The binder covers a surface of the Rhodobacterales blue-light sensor BLUF made of a strand and neighbouring helices, with a mix of hydrophobic and acidic side chains.

Target sequence: MSELMTISYRSLARLREPSSQLQAILEESRQRNDELGVTGILLFDGTYFMQTIEGPVEATASVFARIVEDGRHDDVVPFGVAKIAKRAFPDWTMELIGPEVTADIVPDMEEFDFTDRRLRLVHKAVKKIAA

Starting nanobody: QVQLVESGGGLVQAGGSLRLSCAASGRTSSIKLMGWFRQAPGKEREFVAAIIWNGDRTYYADSVKGRFTISRDNAKNTVYLQMNSLKPEDTAVYYCAAMLAISSVSNEKDYQYWGQGTQVTVSS

A model of the two together, with the target as the first chain:
């Protein structure tokens, strides 16, 4: 029985062609995550990414290592790293939330206070909106 | 596959109202967001309004805020655009579109499925 973990981060996006690059990121993430049993969400506000991934400890750590090295962003700041008993997003290999909706959920992305309470509110809002 | 069919276009005098409908069929459970775009002759297609498929959140272009309302009828898999206080500048072909993710609401490149369009003509 594998333990589950969650990792969240904020990063500064480095996208020259946002529409096509976001679509590529989503497709690549969904394929990889499906193979590894990882689930999660990706928010993009036009400038920053915020992502949560969850899954078996080894798989989730491996996915995060690849994320850190991805050239489509930098300044990766991890937070909310924990072992968990159950997934927040069990049915989503990856769901994207784009700029207009992200601004409604996380209007303070640049100044985000990386507390567990704030993260849980973001997760709740995403589930309500994207379900 | 998702199919979208617009209806409700026509000719109306300035100050009048029209309601457009967009009926979705096929694999509608994959839709995350529905939007309306419009294209006047000789101009680029522009964003008008959008609604999250399973929620109450709506988005509008500045040029239509307060005059247009987007809404959804879950039972009919149909999205509506109520257009009030119409101006000659609203004359365009109106397109319904569907997005399978919640990406950039106003960017036409992010929408995967499109209807055929319905003409709206506002006379002075």
């Amino acid at each position: 029985m594998s333990e589950l973990m969650t990792i969240s981060y904020r990063s500064l996006a480095r996208l020259r062609e946002p529409s096509s690059q976001l679509q590529a990121i989503l497709e690549e993430s969904r394929q990889r995550n499906d193979e590894l049993g990882v689930t999660g969400i990706l928010l993009f506000d036009g400038t920053y990414f915020m992502q949560t991934i969850e899954g078996p400890v080894e798989a989730t750590a491996s996915v995060f290592a690849r994320i850190v090295e991805d050239g489509r962003h930098d300044d990766v700041v991890p937070f909310g790293v924990a072992k968990i008993a159950k997934r927040a997003f069990p049915d989503w290999t990856m769901e994207l939330i784009g700029p207009e909706v992200t601004a409604d959920i996380v209007p303070d992305m640049e100044e985000f206070d990386f507390t567990d309470r704030r993260l849980r509110l973001v997760h709740k809002a995403v589930k309500k909106i994207a379900a | 596959q998702v199919q979208l069919v617009e209806s409700g276009g026509g000719l109306v005098q300035a100050g009048g109202s029209l309601r457009l409908s967009c009926a979705a069929s096929g694999r509608t459970s994959s839709i995350k967001l529905m939007g309306w775009f419009r294209q006047a002759p000789g101009k680029e297609r522009e964003f008008v309004a959008a609604i999250i498929w399973n929620g109450d959140r709506t988005y509008y272009a500045d040029s239509v805020k307060g005059r247009f309302t987007i809404s959804r009828d879950n039972a009919k898999n149909t999205v509506y655009l109520q257009m009030n206080s119409l101006k000659p500048e609203d004359t365009a072909v109106y397109y319904c579109a569907a997005m399978l993710a919640i990406s950039s609401v106003s960017n036409e490149k992010d929408y995967q499925y499109w209807g055929q369009g319905t003409q709206v003509t506002v006379s002075s």

Numbering is sequential along each chain and follows no antibody scheme. Every structure and binding effect here is a computer prediction, with nothing measured. Each mutant is made from, and compared with, the best design so far, called the incumbent.

In the binder's CDR3, Ser106 hydrogen-bonds to target Glu100 through both backbone and side chain. Statement: S106N would impair recognition of the target. True?

Result: True, recognition is predicted to suffer. Asn106 still bonds to Glu100, but the backbone bond is lost, apparently with nothing to compensate.

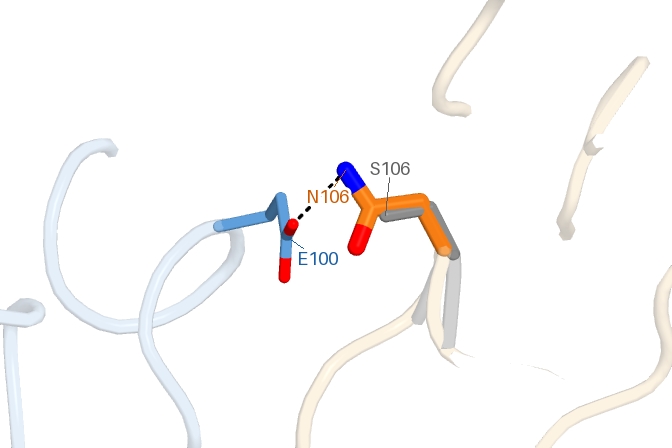
S106N beside target Glu100, with the old side chain gray, the new one orange and the target blue. Throughout, dashed lines are the polar contacts of just the one model drawn; the text follows the consensus of the predictions, so the two can differ.

Lys32 in CDR1 hydrogen-bonds to the backbone of target Ala130. Is K32W expected to increase affinity for the target?

Result: No; a large decrease is expected. The mutant cannot be placed reliably on the target. A rigid indole probably fits poorly where slender, flexible lysine reaches the backbone.

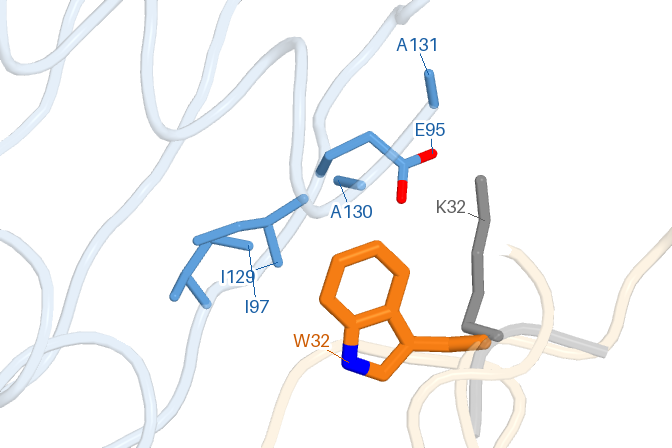
K32W laid onto the incumbent's pose, near target Glu95, Ile97 and Ala130.

Consider K32Y, which replaces the same lysine and its link to target Ala130. Does it raise, lower, or preserve binding?

Result: It lowers predicted binding sharply, again leaving the binding mode uncertain. The two aromatic mutants together suggest that this site needs lysine's narrow shape, its charge, or both.

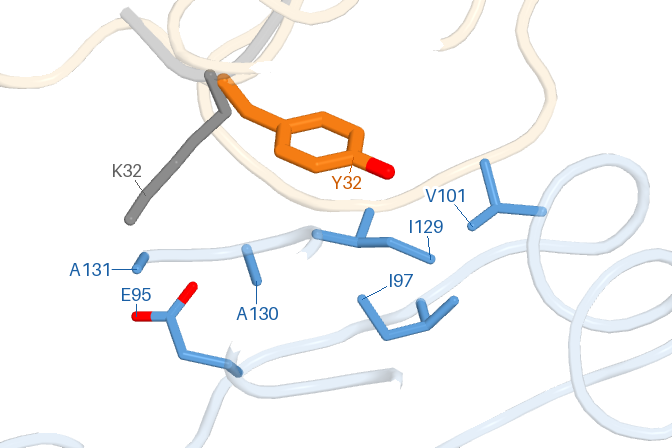
K32Y laid onto the incumbent's pose, near target Ile97, Val101 and Ala130.

Ser104 in CDR3 only grazes target Pro99 and Glu100. Would S104A be considered an affinity-maturing change?

Result: No, computed affinity stays about flat, and serine is kept. Alanine brushes the same residues, so the hydroxyl seems to contribute little in this design.

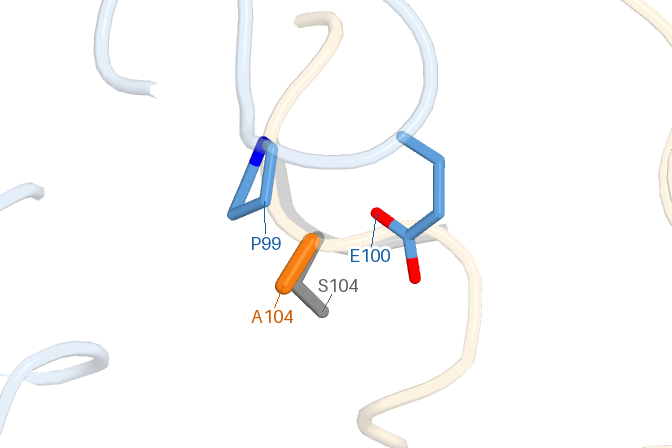
S104A beside target Pro99 and Glu100.

Ala101 in CDR3 makes faint contact with target Leu26. Statement: A101T would impair recognition. True?

Result: Not true; predicted recognition improves, and this mutant becomes the incumbent. Thr101 rests against target Leu26 and Leu96, its branched side chain probably filling space that alanine leaves empty. Elsewhere, binder Lys32 gains packing against target Ala130 and binder Tyr59 against target Asp104, while binder Ile102 loses its contact with Ala130.

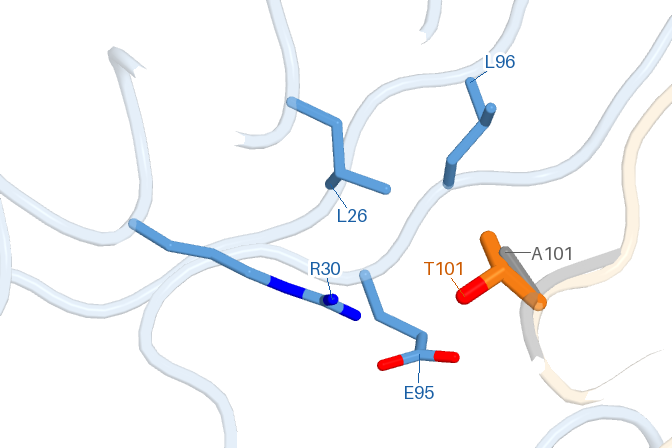
A101T among target Leu26, Arg30, Glu95 and Leu96.

Lys109 in CDR3 has no lasting contact with the target. Is K109R expected to increase affinity?

Result: No; little change is expected, and lysine stays. Arginine finds no steady partner either, as seems reasonable for a charge-conserving swap outside the contact surface.

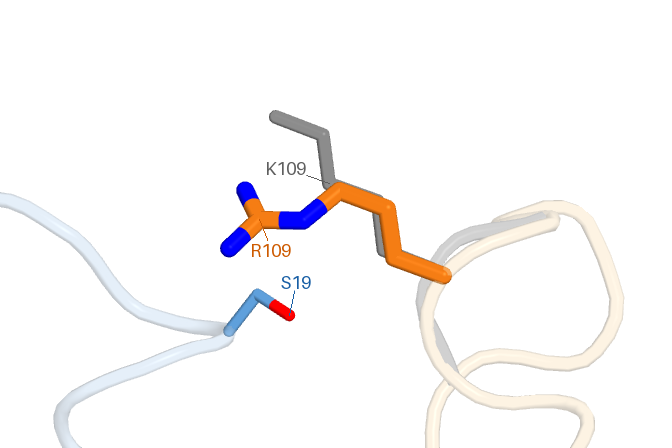
K109R with target Ser19.

Consider S104E. In the current incumbent, binder Ser104 hydrogen-bonds to target Glu100. Does the mutation raise, lower, or preserve binding?

Result: It lowers modelled binding. Glu104 brings a negative charge close to that of Glu100. Since alanine is tolerated in the earlier design, repulsion is a likelier cause than the missing hydroxyl.

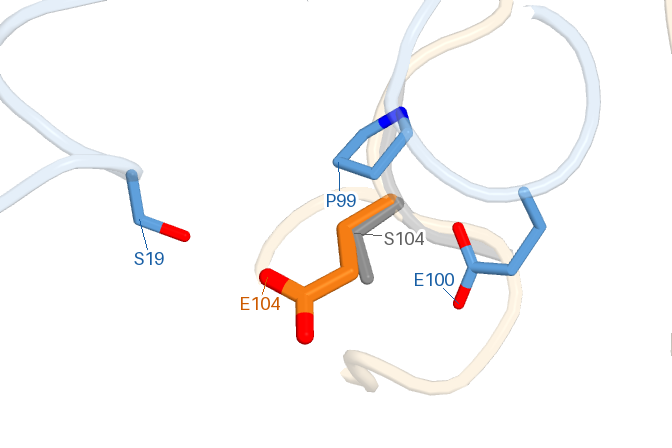
S104E near target Ser19, Pro99 and Glu100.

Tyr59 in CDR2 lies against target Glu100, Val101 and Asp104, and hydrogen-bonds to Asp104. Would Y59F count as affinity-maturing?

Result: No, it erodes predicted affinity. The ring still meets Glu100 and Val101, but both interactions with Asp104 vanish, as does the bond from binder Ser104 to Glu100. Only a hydroxyl has been removed, which suggests that it is a useful donor to the aspartate.

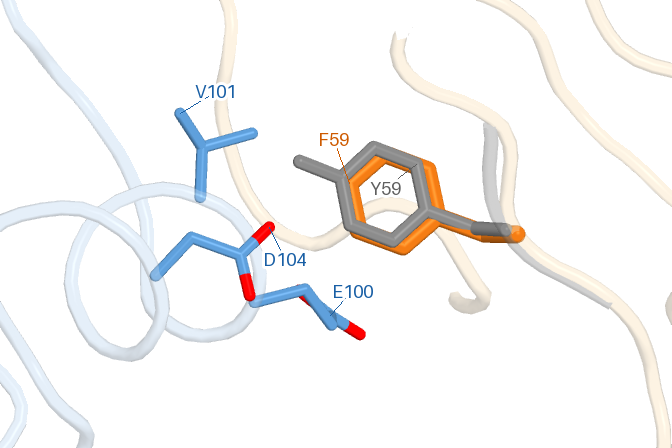
Y59F against target Glu100, Val101 and Asp104.

Asn54 in CDR2 hydrogen-bonds to the backbone of Ala131, the target's last residue. Statement: N54F would impair recognition. True?

Result: True, and the predicted loss is large. Phe54 merely skims target Lys128, and binder Lys32 stops packing against target Ala130. Phenylalanine's side chain cannot replace the hydrogen bond and appears to find little to bury itself against.

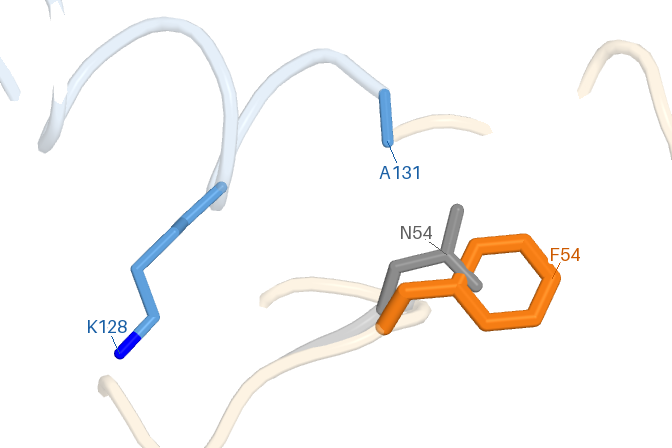
N54F near target Lys128 and Ala131.

Leu33 in CDR1 makes no persistent target contact. Is L33V expected to increase the binder's affinity?

Result: Yes, an increase is expected, and L33V joins A101T in the incumbent. Val33 has no steady target contact either, but other residues shift. Binder Ile52 moves from target Ile129 to Val101, binder Ile102 regains target Ala130, and binder Ser104 settles against target Pro99. Packing is lost between binder Lys32 and target Ala130, and between binder Thr101 and target Leu96. The smaller side chain may let the loops sit more comfortably, though this exchange of contacts does not clearly explain the gain.

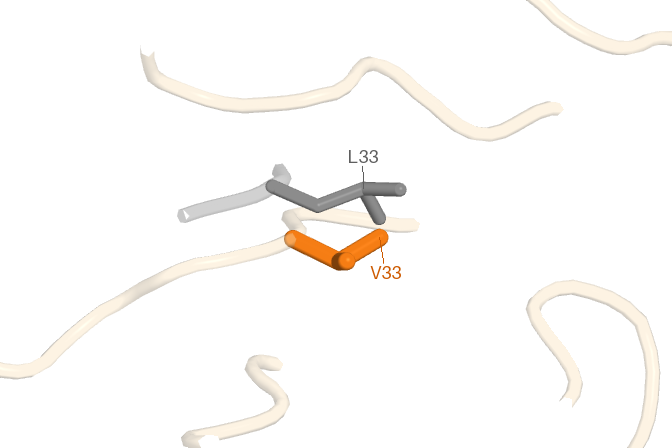
L33V, with no target residue close enough to be drawn.

Ser103 in CDR3 lightly touches target Leu22, Leu96, Gly98, Pro99 and Glu100. Consider S103L. Does it raise, lower, or preserve binding?

Result: It roughly preserves computed binding and is not carried forward. Leu103 nestles against target Gln23 and Leu96, but the cost of accommodating it may cancel the added contact.

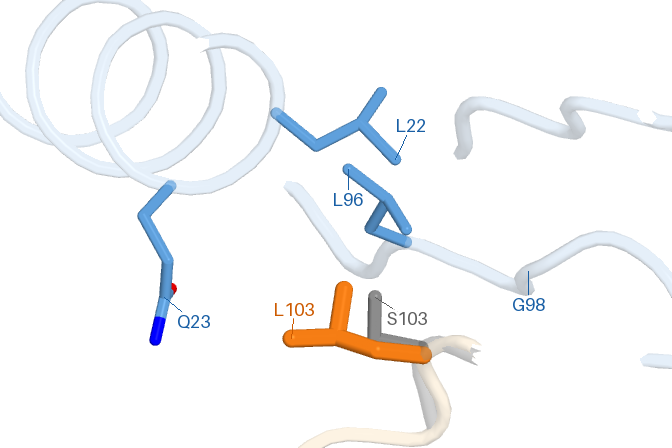
S103L among target Leu22, Gln23, Leu96 and Gly98.

Asp110 in CDR3 sits against target Ser19 and hydrogen-bonds to it. Would D110N be an affinity-maturing change?

Result: No, it erodes predicted affinity severely. Asn110 has no stable hold on the target, and binder Thr101 loses target Leu26, although binder Ile52 regains target Ile129. The amide is similar in size to the carboxylate, so the charge or stronger hydrogen-bond acceptance of aspartate probably matters.

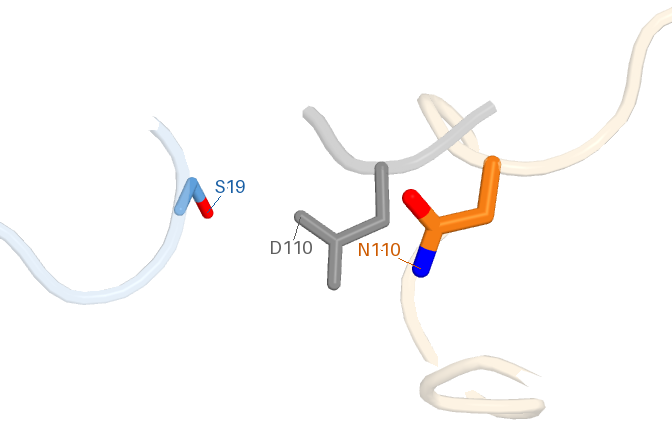
D110N beside target Ser19.

Binder Tyr59 still spans target Glu100, Val101 and Asp104, with its hydrogen bond to Asp104. Statement: Y59P would impair recognition. True?

Result: True, modelled recognition is greatly impaired, and no dependable complex emerges. Proline removes the ring as well as the hydroxyl and may distort the backbone, which would explain a heavier penalty than phenylalanine's.

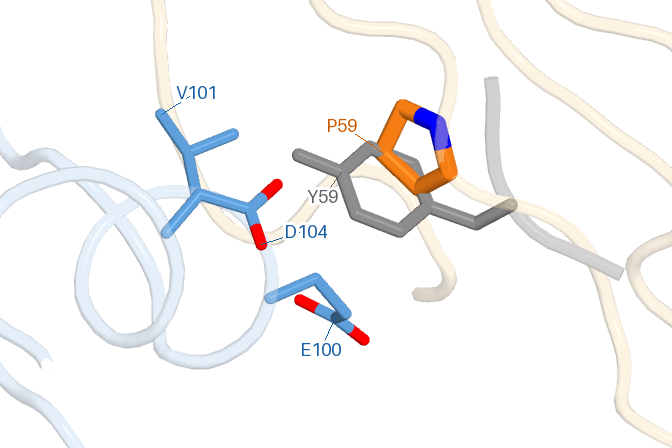
Y59P with target Glu100, Val101 and Asp104.

Ile52 in CDR2 rests against target Val101. Is I52W expected to increase affinity?

Result: No; a steep decrease is expected. The mutant's position on the target is unresolved. Tryptophan is hydrophobic too, but probably too large for this space.

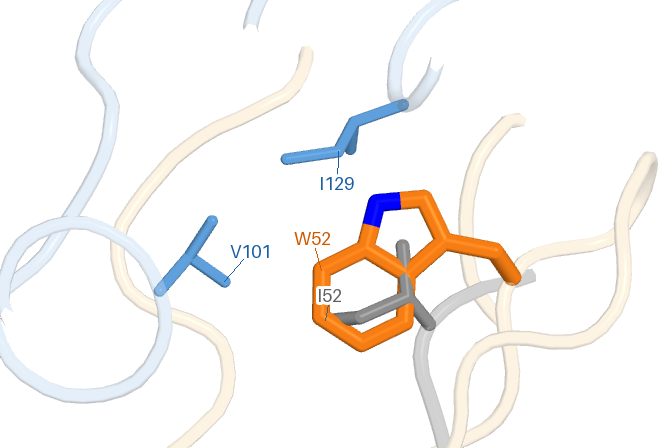
I52W near target Val101 and Ile129.

Consider S106L, at the CDR3 serine whose backbone and side chain bond to target Glu100. Does it raise, lower, or preserve binding?

Result: Predicted binding is about preserved, and the incumbent stands. Leu106 gives up the hydrogen bonds and leans against Glu100 instead. That packing, which asparagine does not supply, may make up for the loss.

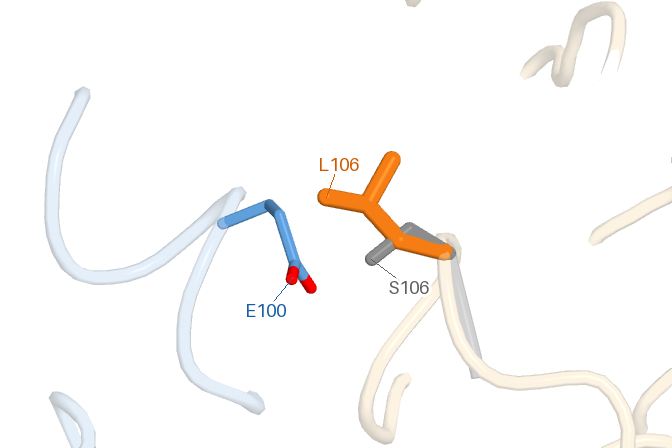
S106L beside target Glu100.

Would I52S, which shortens the CDR2 side chain touching target Val101, be considered affinity-maturing?

Result: No, computed affinity falls heavily, with no trustworthy bound arrangement. Small, polar serine presumably leaves the hydrophobic contact unfilled. Taken with tryptophan, it points to a need for a nonpolar side chain of moderate size.

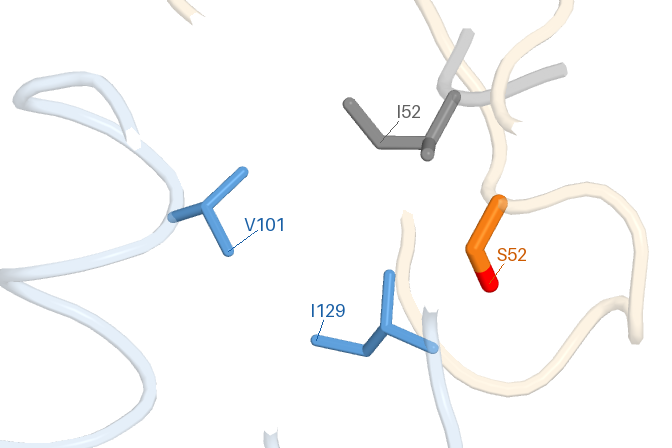
I52S near target Val101 and Ile129.

The best design overall is L33V+A101T. It is predicted to bind far better than the starting nanobody, and its interface is modelled with confidence.

Its sequence: QVQLVESGGGLVQAGGSLRLSCAASGRTSSIKVMGWFRQAPGKEREFVAAIIWNGDRTYYADSVKGRFTISRDNAKNTVYLQMNSLKPEDTAVYYCAAMLTISSVSNEKDYQYWGQGTQVTVSS

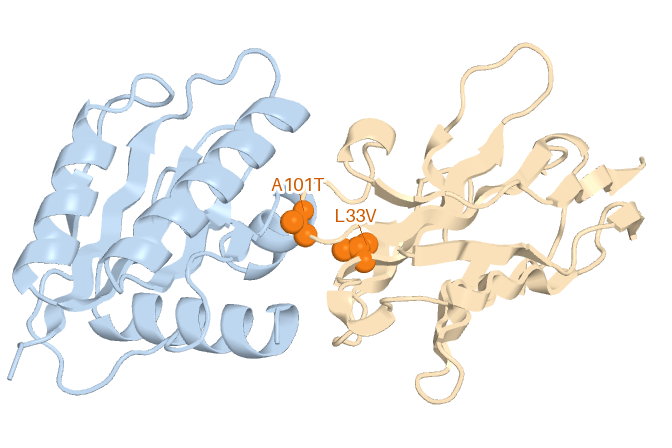
The whole complex, with the target pale blue, the binder pale orange and the side chains of L33V+A101T as orange spheres.

The predictions favor a binder that covers this target's hydrophobic residues with modestly sized side chains and gives its acids and exposed backbone polar partners. In CDR3, Thr101 meets target Leu26, while Ile102 covers target Ile97, Val101, Ile129 and Ala130 and pairs backbone to backbone with target Gly98. Binder residues 104 to 106 hydrogen-bond to target Glu100, and binder Asn107 and Asp110 hold target Ser19, with aspartate strongly preferred to its amide at 110.

In CDR2, the favored arrangement has Ile52 on target Val101, while target Asp104 takes a hydrogen bond from binder Tyr59 and a salt bridge from binder Arg57. Binder Lys32 and Asn54 bond to the backbone at the target's C-terminus, and valine at binder position 33 seems to help indirectly. Binder positions 103, 106 and 109 tolerate some substitution without predicted gain.

The changes to avoid in the binder are aromatics at 32 or 54, a much larger or a small polar residue at 52, loss of the tyrosine at 59, asparagine at 106 or 110, and a negative charge at 104 beside target Glu100.